# Nanobody variants against ribosomal protein bS16

The target was small ribosomal subunit protein bS16 from Gammaproteobacteria.

Target sequence: MVKIRLSRGGAKGRPFYHIIVTDGRNARDGRNIERVGYFNPIAAGKDVRLELDTAKVKAWVEKGAQMTEKVKSLYKEANKKAA

Starting nanobody, numbered sequentially along the chain: QVQLQESGGGLVQAGGSLRLSCAASGRIIGIDAGGWYRQAPGKEREFVATIDVDGNTEYADSVKGRFTISRDNAKNTVYLQMNSLKPEDTAVYYCAAVVEEYDEDYGIYEYSDYWGQGTQVTVSS

The predicted pose of the binder on its target:
């Protein structure tokens, strides 16, 4: 089952998260089909909070990929900003 | 159903101290990162401090040396010790946290961010 979920990224004083497409139920080694964005929930100053390739996400969902509740929330957020 | 509960705000004279607390409740593994932000009337929200899971901290230049962020993992709580307070520190202070919480639809733990409702800090001259 293909899933779209968060994966913890760089570990410097401010964690930031990749938004990834995975193949299989729980990929333990973090091997991914592709990275579709990133999320910095504790963004400061002019840091970018969210970047997401919504076209890629839509395409994967149409092929049956499932999003976690957090990814669904970020997808909605990204679509509101796209114009 | 994760909630952040802020406390410790109030009115204090310049030069005084306050300690803010932010407790996370709900079905979580723990706090992956915590932070404090503030917003004065008519101004944009600004960064104050962050602390990560390993205890690494970052501070806005305006508060370095006066404010200290810390955490208590056993209580799932993040603190902001504010010393040498100035009238310019007057603002609503917001706690933010990233937690690992259970996603029941997919049977996994997932990262989620939450924000508190804010606590007023007023520093009089």
């Amino acid at each position: 089952m293909v899933k779209i979920r968060l994966s913890r990224g760089g570990a410097k004083g401010r964690p930031f998260y990749h938004i990834i497409v995975t193949d299989g139920r729980n990929a333990r080694d973090g091997r991914n089909i592709e990275r579709v964005g990133y999320f910095n929930p504790i963004a400061a100053g002019k840091d970018v909070r969210l970047e997401l390739d919504t076209a890629k996400v839509k395409a994967w969902v149409e092929k049956g990929a499932q999003m976690t509740e957090k990814v669904k929330s970020l997808y909605k957020e990204a679509n509101k900003k796209a114009a | 159903q994760v909630q952040l509960q802020e406390s410790g705000g109030g009115l204090v004279q310049a030069g005084g101290s306050l300690r803010l607390s932010c407790a996370a409740s709900g079905r979580i593994i723990g706090i992956d990162a915590g932070g404090w932000y503030r917003q004065a009337p008519g101004k944009e929200r600004e960064f104050v401090a962050t602390i990560d899971v390993d205890g690494n901290t970052e501070y806005a230049d305006s508060v370095k040396g006066r404010f200290t962020i810390s955490r208590d993992n056993a209580k799932n709580t993040v603190y902001l010790q504010m010393n040498s307070l100035k009238p310019e520190d007057t603002a609503v202070y917001y706690c933010a946290a990233v937690v690992e919480e259970y996603d029941e639809d997919y049977g996994i733990y997932e990262y989620s961010d939450y924000w508190g409702q804010g606590t007023q800090v007023t520093v009089s001259s």

Every structure and every change in binding described here was predicted, and none was measured.

## CDR3 at the target's T68 and E69

The first mutant, D103L in the nanobody's CDR3, ranked worse than the starting design. The aspartate had made a hydrogen bond to the backbone of target E69, which a leucine side chain cannot do. The mutant could not be placed reliably on the target, so the lost bond was only a likely cause. The start remained the parent, the best design so far and the basis for the next swap.

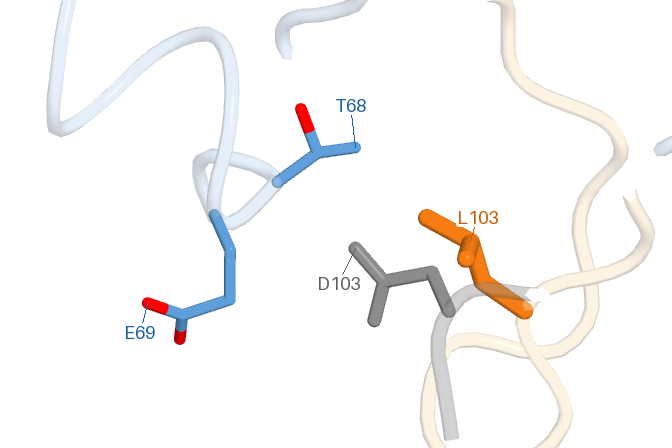
D103L near target T68 and E69, with the old side chain in gray, the new one in orange and target residues in blue. These views use one predicted model apiece and draw its polar contacts as dashes; the text goes by what most predictions agree on, which may be fewer bonds.

D103Y was also less likely to bind than the parent, by the model. Its placement was uncertain too. Tyrosine can form hydrogen bonds, but its hydroxyl sits at the end of a large ring and probably could not reproduce the short aspartate's geometry.

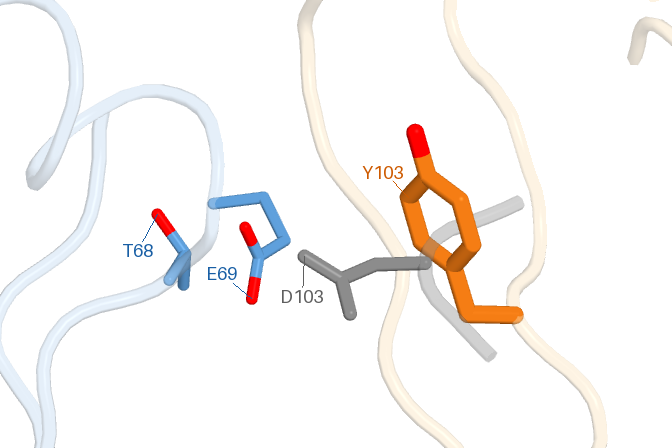
D103Y beside target T68 and E69.

## The target's R8 and R14

Combining D32Y in CDR1 with E58Q in CDR2 was predicted to diminish binding sharply. In the parent, D32 formed a salt bridge with target R8 and a hydrogen bond with target Y17, while E58 paired with target R14. Both swaps removed a negative charge facing an arginine, a plausible reason for the drop. The mutant gave no dependable structure, and the cost could not be divided between the two.

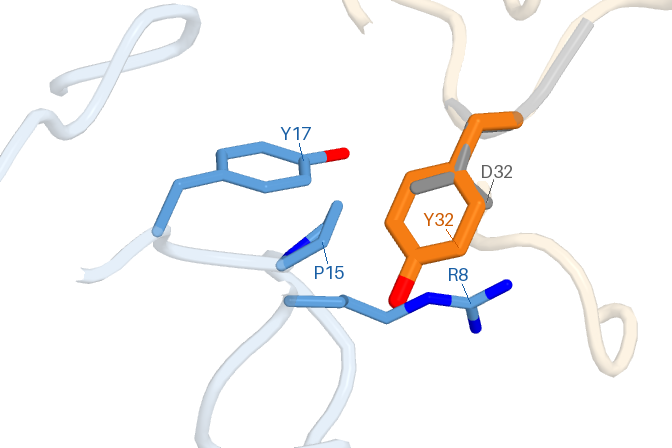
D32Y laid onto the parent's pose, with target R8, P15 and Y17.

## CDR3 against K3 and the Q66–T68 loop

The CDR3 double mutant Y106M and Y111L ranked about level with the parent and was not kept. Y106 had rested on target Q66, M67 and T68, with a hydrogen bond to the M67 backbone. Methionine gave up that bond but covered the same loop and reached target K3, through both packing and a backbone hydrogen bond. L111 still touched target L6 and Y17 but exchanged R8 for S7. Nearby, the nanobody's E110 lost its hold on target L6, and its D105 no longer sat close to the like-charged target E69.

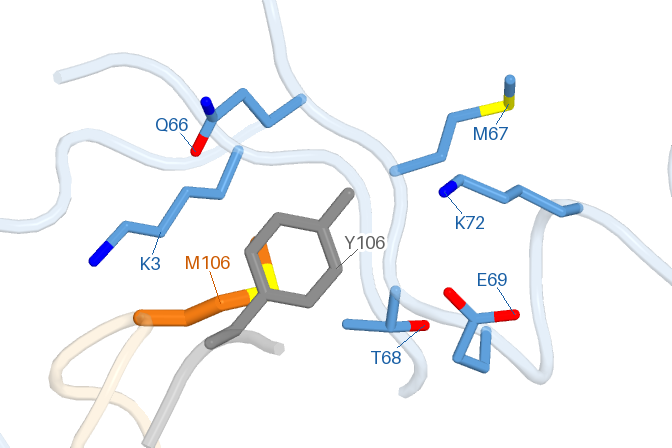
Y106M in the double mutant, with target K3, Q66, M67 and T68.

Y106M alone was predicted to boost binding greatly, and it became the parent. Methionine again added target K3 to the loop contacts, and the nanobody's D103 now leaned on target T68. A flexible, nonpolar chain may have fitted this surface better than a rigid ring. The comparison also implied that Y111L had cancelled the gain in the double mutant, perhaps by giving up R8 and loosening the neighbouring E110.

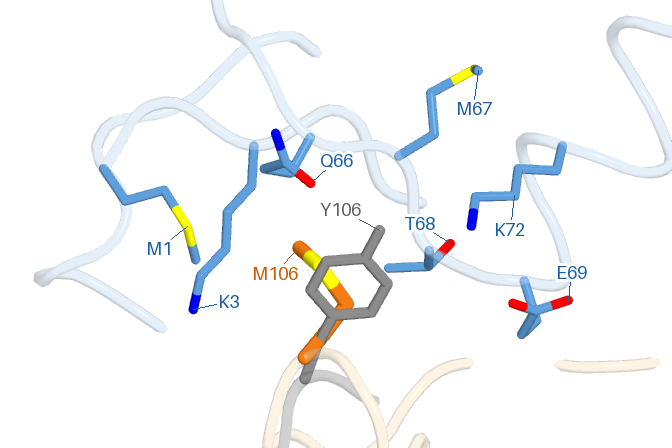
Y106M alone, with target residues including K3, Q66, M67 and T68.

## CDR1 and CDR2 around R8 and the G13–P15 loop

With I29R in CDR1 and T50I in CDR2, the nanobody was more likely to bind, by the model, and both swaps were carried forward. Position 29 had no consistent partner before or after. T50 had hydrogen-bonded to the backbone of target G13 and touched target I42, whereas isoleucine settled on target P15, as did the nanobody's V98.

Nonpolar packing around the proline may have outweighed several losses: the hydrogen bond from framework Y37 to the target I42 backbone, and the packing of framework F47 on target A44 and of E58 on target R14. Neither swap was tested alone, however, so neither could take the credit.

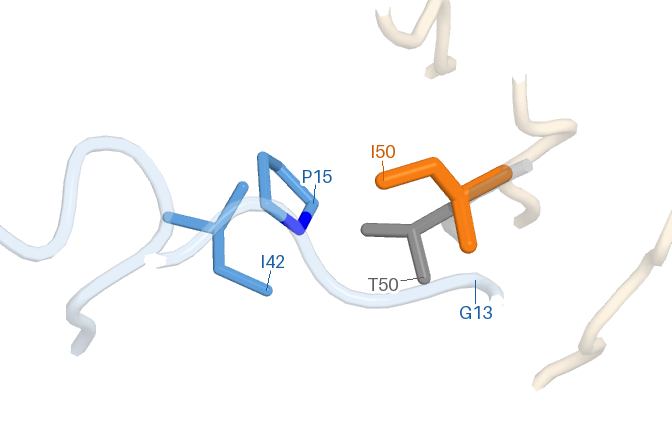
T50I among target G13, P15 and I42.

D32W ranked far worse than this new parent. Tryptophan could not replace the aspartate's salt bridge to target R8, and its bulk was probably hard to fit where the aspartate had bonded to target Y17. No reliable complex emerged to confirm this, but the swap showed that a change at position 32 was enough for a large predicted loss.

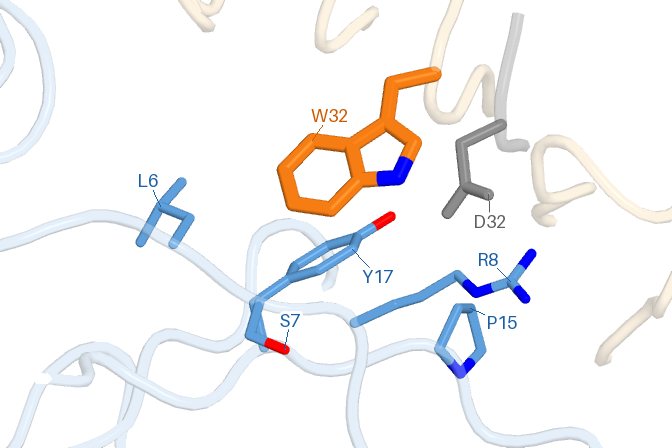
D32W with target L6, S7, R8, P15 and Y17.

## Between the K3–R5 strand and T68

I108W, in CDR3, was predicted to diminish binding severely. In the parent, isoleucine lay against both K3 and R5 of the target. Tryptophan kept only K3, and the backbone hydrogen bond from the nanobody's Y109 to R5 disappeared. The larger ring probably pushed this stretch of CDR3 away from the strand.

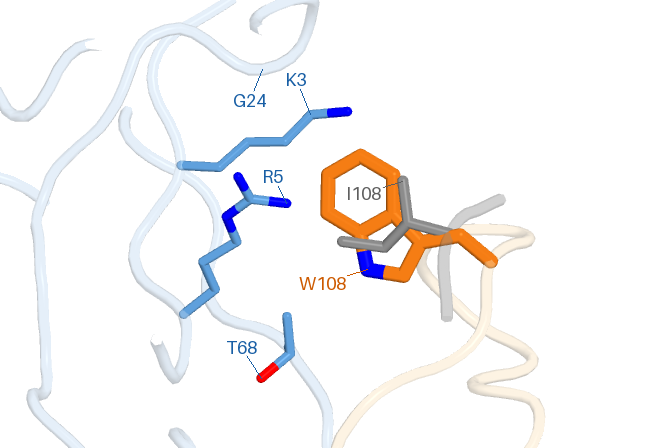
I108W near target K3, R5, G24 and T68.

The D103I mutant was much less likely to bind, by the model. The parent's aspartate both touched target T68 and bonded to the backbone of target E69. Isoleucine yielded no trustworthy arrangement, but like leucine it had no polar group with which to keep that bond.

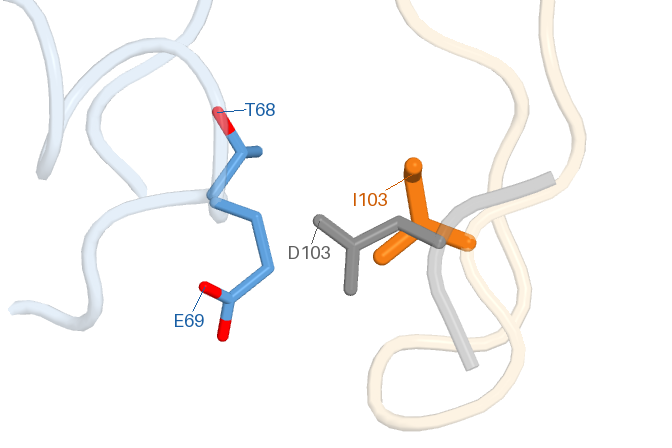
D103I next to target T68 and E69.

N56G in CDR2 together with I108G ranked worse. N56 had rested on target K12, while the glycine only grazed target G13. G108 lost the contacts with target K3 and R5, and the nanobody's V98 and M106 slipped off target P15 and M67, respectively. New salt bridges, from D52 to target R8 and from D105 to target K72, did not make up the difference. Lost packing and more flexible loops could both have contributed, at either position.

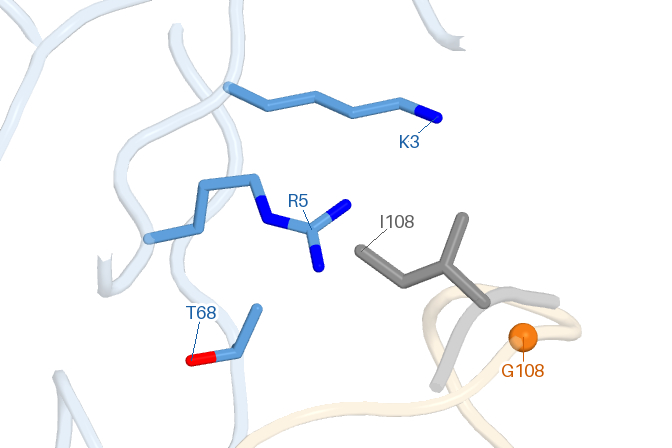
I108G with target K3, R5 and T68.

## Around the target's F39, P41 and K70

A96Y, at the base of CDR3, was predicted to boost binding and joined the parent. Alanine had made no lasting contact, whereas tyrosine reached target P41. Aromatic rings pack well against proline, so filling this space was a likely source of the gain. Elsewhere, the nanobody's D32 gained packing against target Y17, while V98 left target P15 and D113 left P41.

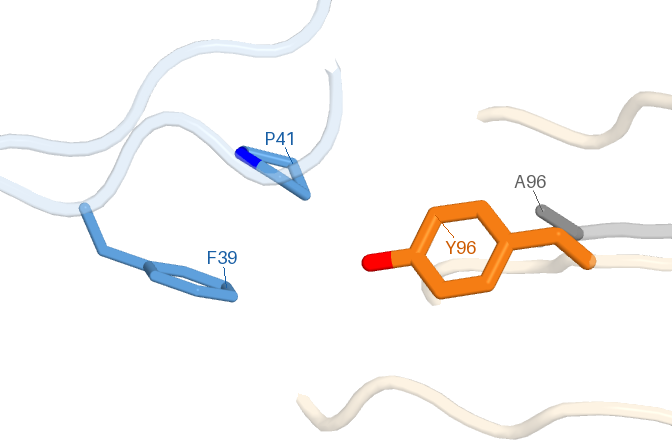
A96Y beside target F39 and P41.

The pair I50W and D113R ranked far worse. I50 had sat on target P15, and D113 in CDR3 had lain against target F39 while forming a salt bridge with target K70. Arginine would bring a positive charge to that lysine, and tryptophan might crowd the proline. Either could have been responsible, and the mutant's position on the target was too uncertain to tell.

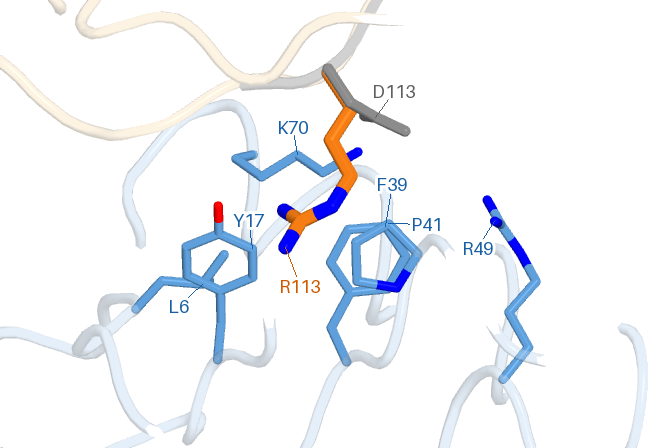
D113R laid onto the parent's pose, with target residues including F39, P41, R49 and K70.

V98I in CDR3 left predicted binding essentially unchanged, so valine stayed. The slightly longer side chain kept target Y17 and P41 and added P15, and the nanobody's R29 was no longer near the like-charged target R28. Both changes looked favorable, and the contacts did not explain why they brought no gain.

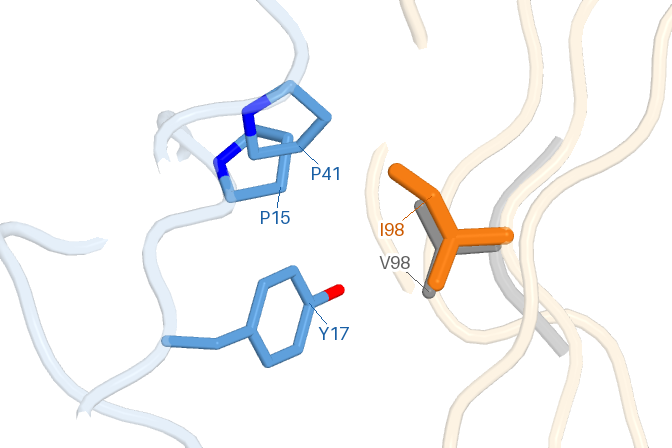
V98I among target P15, Y17 and P41.

S112D, also in CDR3, was about as likely to bind as the parent, by the model, and was not adopted. Serine had only brushed target K70, while aspartate lay against it and formed a salt bridge. The lysine already had a partner in the nanobody's D113, so another acid may have gained little over the cost of shedding its water.

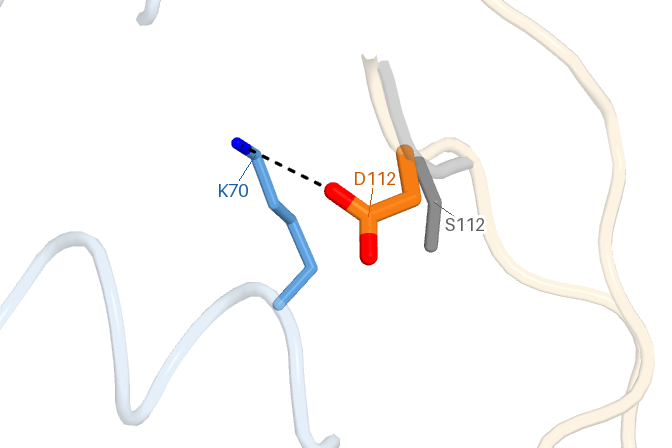
S112D beside target K70.

## CDR3 across K3, R5 and T68

M106L with I108E was predicted to diminish binding steeply. Leucine retained target Q66 and T68 but lost the methionine's contacts with K3 and M67. Glutamate formed salt bridges with target K3 and R5 in place of the isoleucine's packing. The nanobody also lost the Y109 backbone bond to R5 and the D103 contact with T68, although D113 gained packing on target K70. The two swaps could not be separated, but matching charges evidently did not rescue this combination.

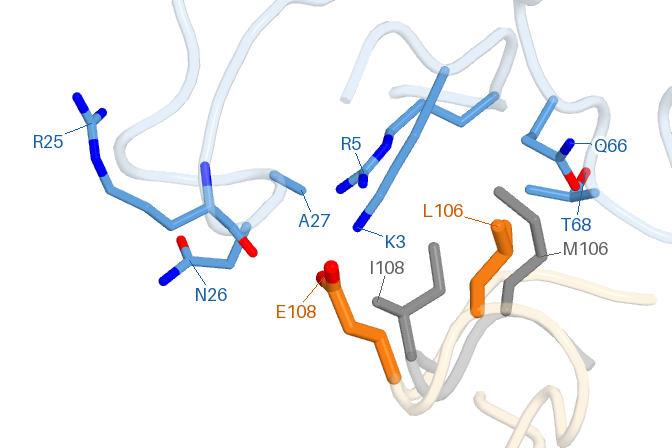
M106L and I108E with target residues including K3, R5, Q66 and T68.

D103T ranked far worse than the parent. Threonine, though small and polar, held neither target T68 nor the E69 backbone. The losses spread along CDR3: I108 came off target R5, Y109 lost its backbone bond to the same residue, and E110 lost its bond to the backbone of target L6. Together with the leucine, tyrosine and isoleucine mutants, this suggested that the particular reach and geometry of aspartate helped hold the whole loop in place.

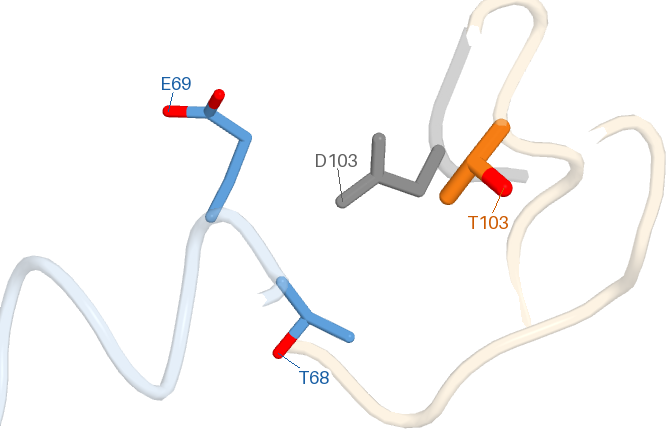
D103T near target T68 and E69.

## CDR1 beside the target's R28

R29K ranked about the same as the parent, which kept its arginine. Both side chains placed a positive charge near target R28, so the swap left the local chemistry much as it was.

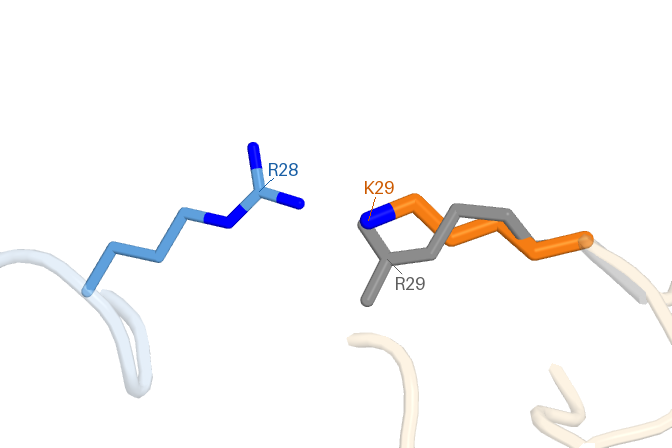
R29K beside target R28.

## The whole interface

The best design carried I29R, T50I, A96Y and Y106M. It ranked far better than the start, and its interface was predicted with confidence.

Final sequence: QVQLQESGGGLVQAGGSLRLSCAASGRIRGIDAGGWYRQAPGKEREFVAIIDVDGNTEYADSVKGRFTISRDNAKNTVYLQMNSLKPEDTAVYYCYAVVEEYDEDMGIYEYSDYWGQGTQVTVSS

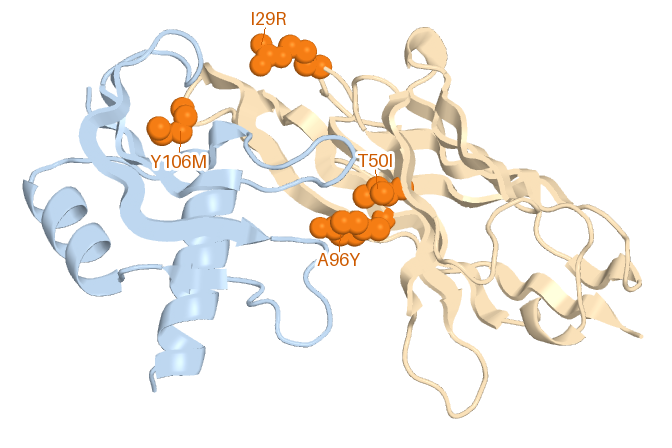
The final complex, with the target in pale blue, the nanobody in pale orange and the side chains that differ from the start as orange spheres.

The predictions favored a binder whose CDR3 fitted closely between the target's K3–L6 strand and its Q66–T68 loop. That meant aspartate at 103 for the E69 backbone, a flexible methionine at 106, a medium-sized nonpolar residue such as isoleucine at 108, and tyrosine at 111 against target L6, R8 and Y17. The binder's Y109 and E110 tied the loop to the strand with hydrogen bonds, and every mutant seen to lose the Y109 bond ranked far worse.

Around this core, the favored design met the target's basic residues with acids: D32 for R8, E58 for R14 and D113 for K70, though only position 32 was tested alone. It covered the target's prolines with nonpolar surface, using tyrosine at 96 and valine at 98 for P41, and isoleucine at 50 for P15, the last supported only by a paired swap. Isoleucine served about as well at 98, as did lysine at 29.

The predictions argued against replacing D103, putting large rings at 32 or 108, or trimming Y111 to leucine. Paired swaps that introduced glycines or removed salt-bridging acids also ranked worse. Extra salt bridges were no guarantee of a better rank, and the model favored adding well-fitted packing while keeping CDR3 anchored.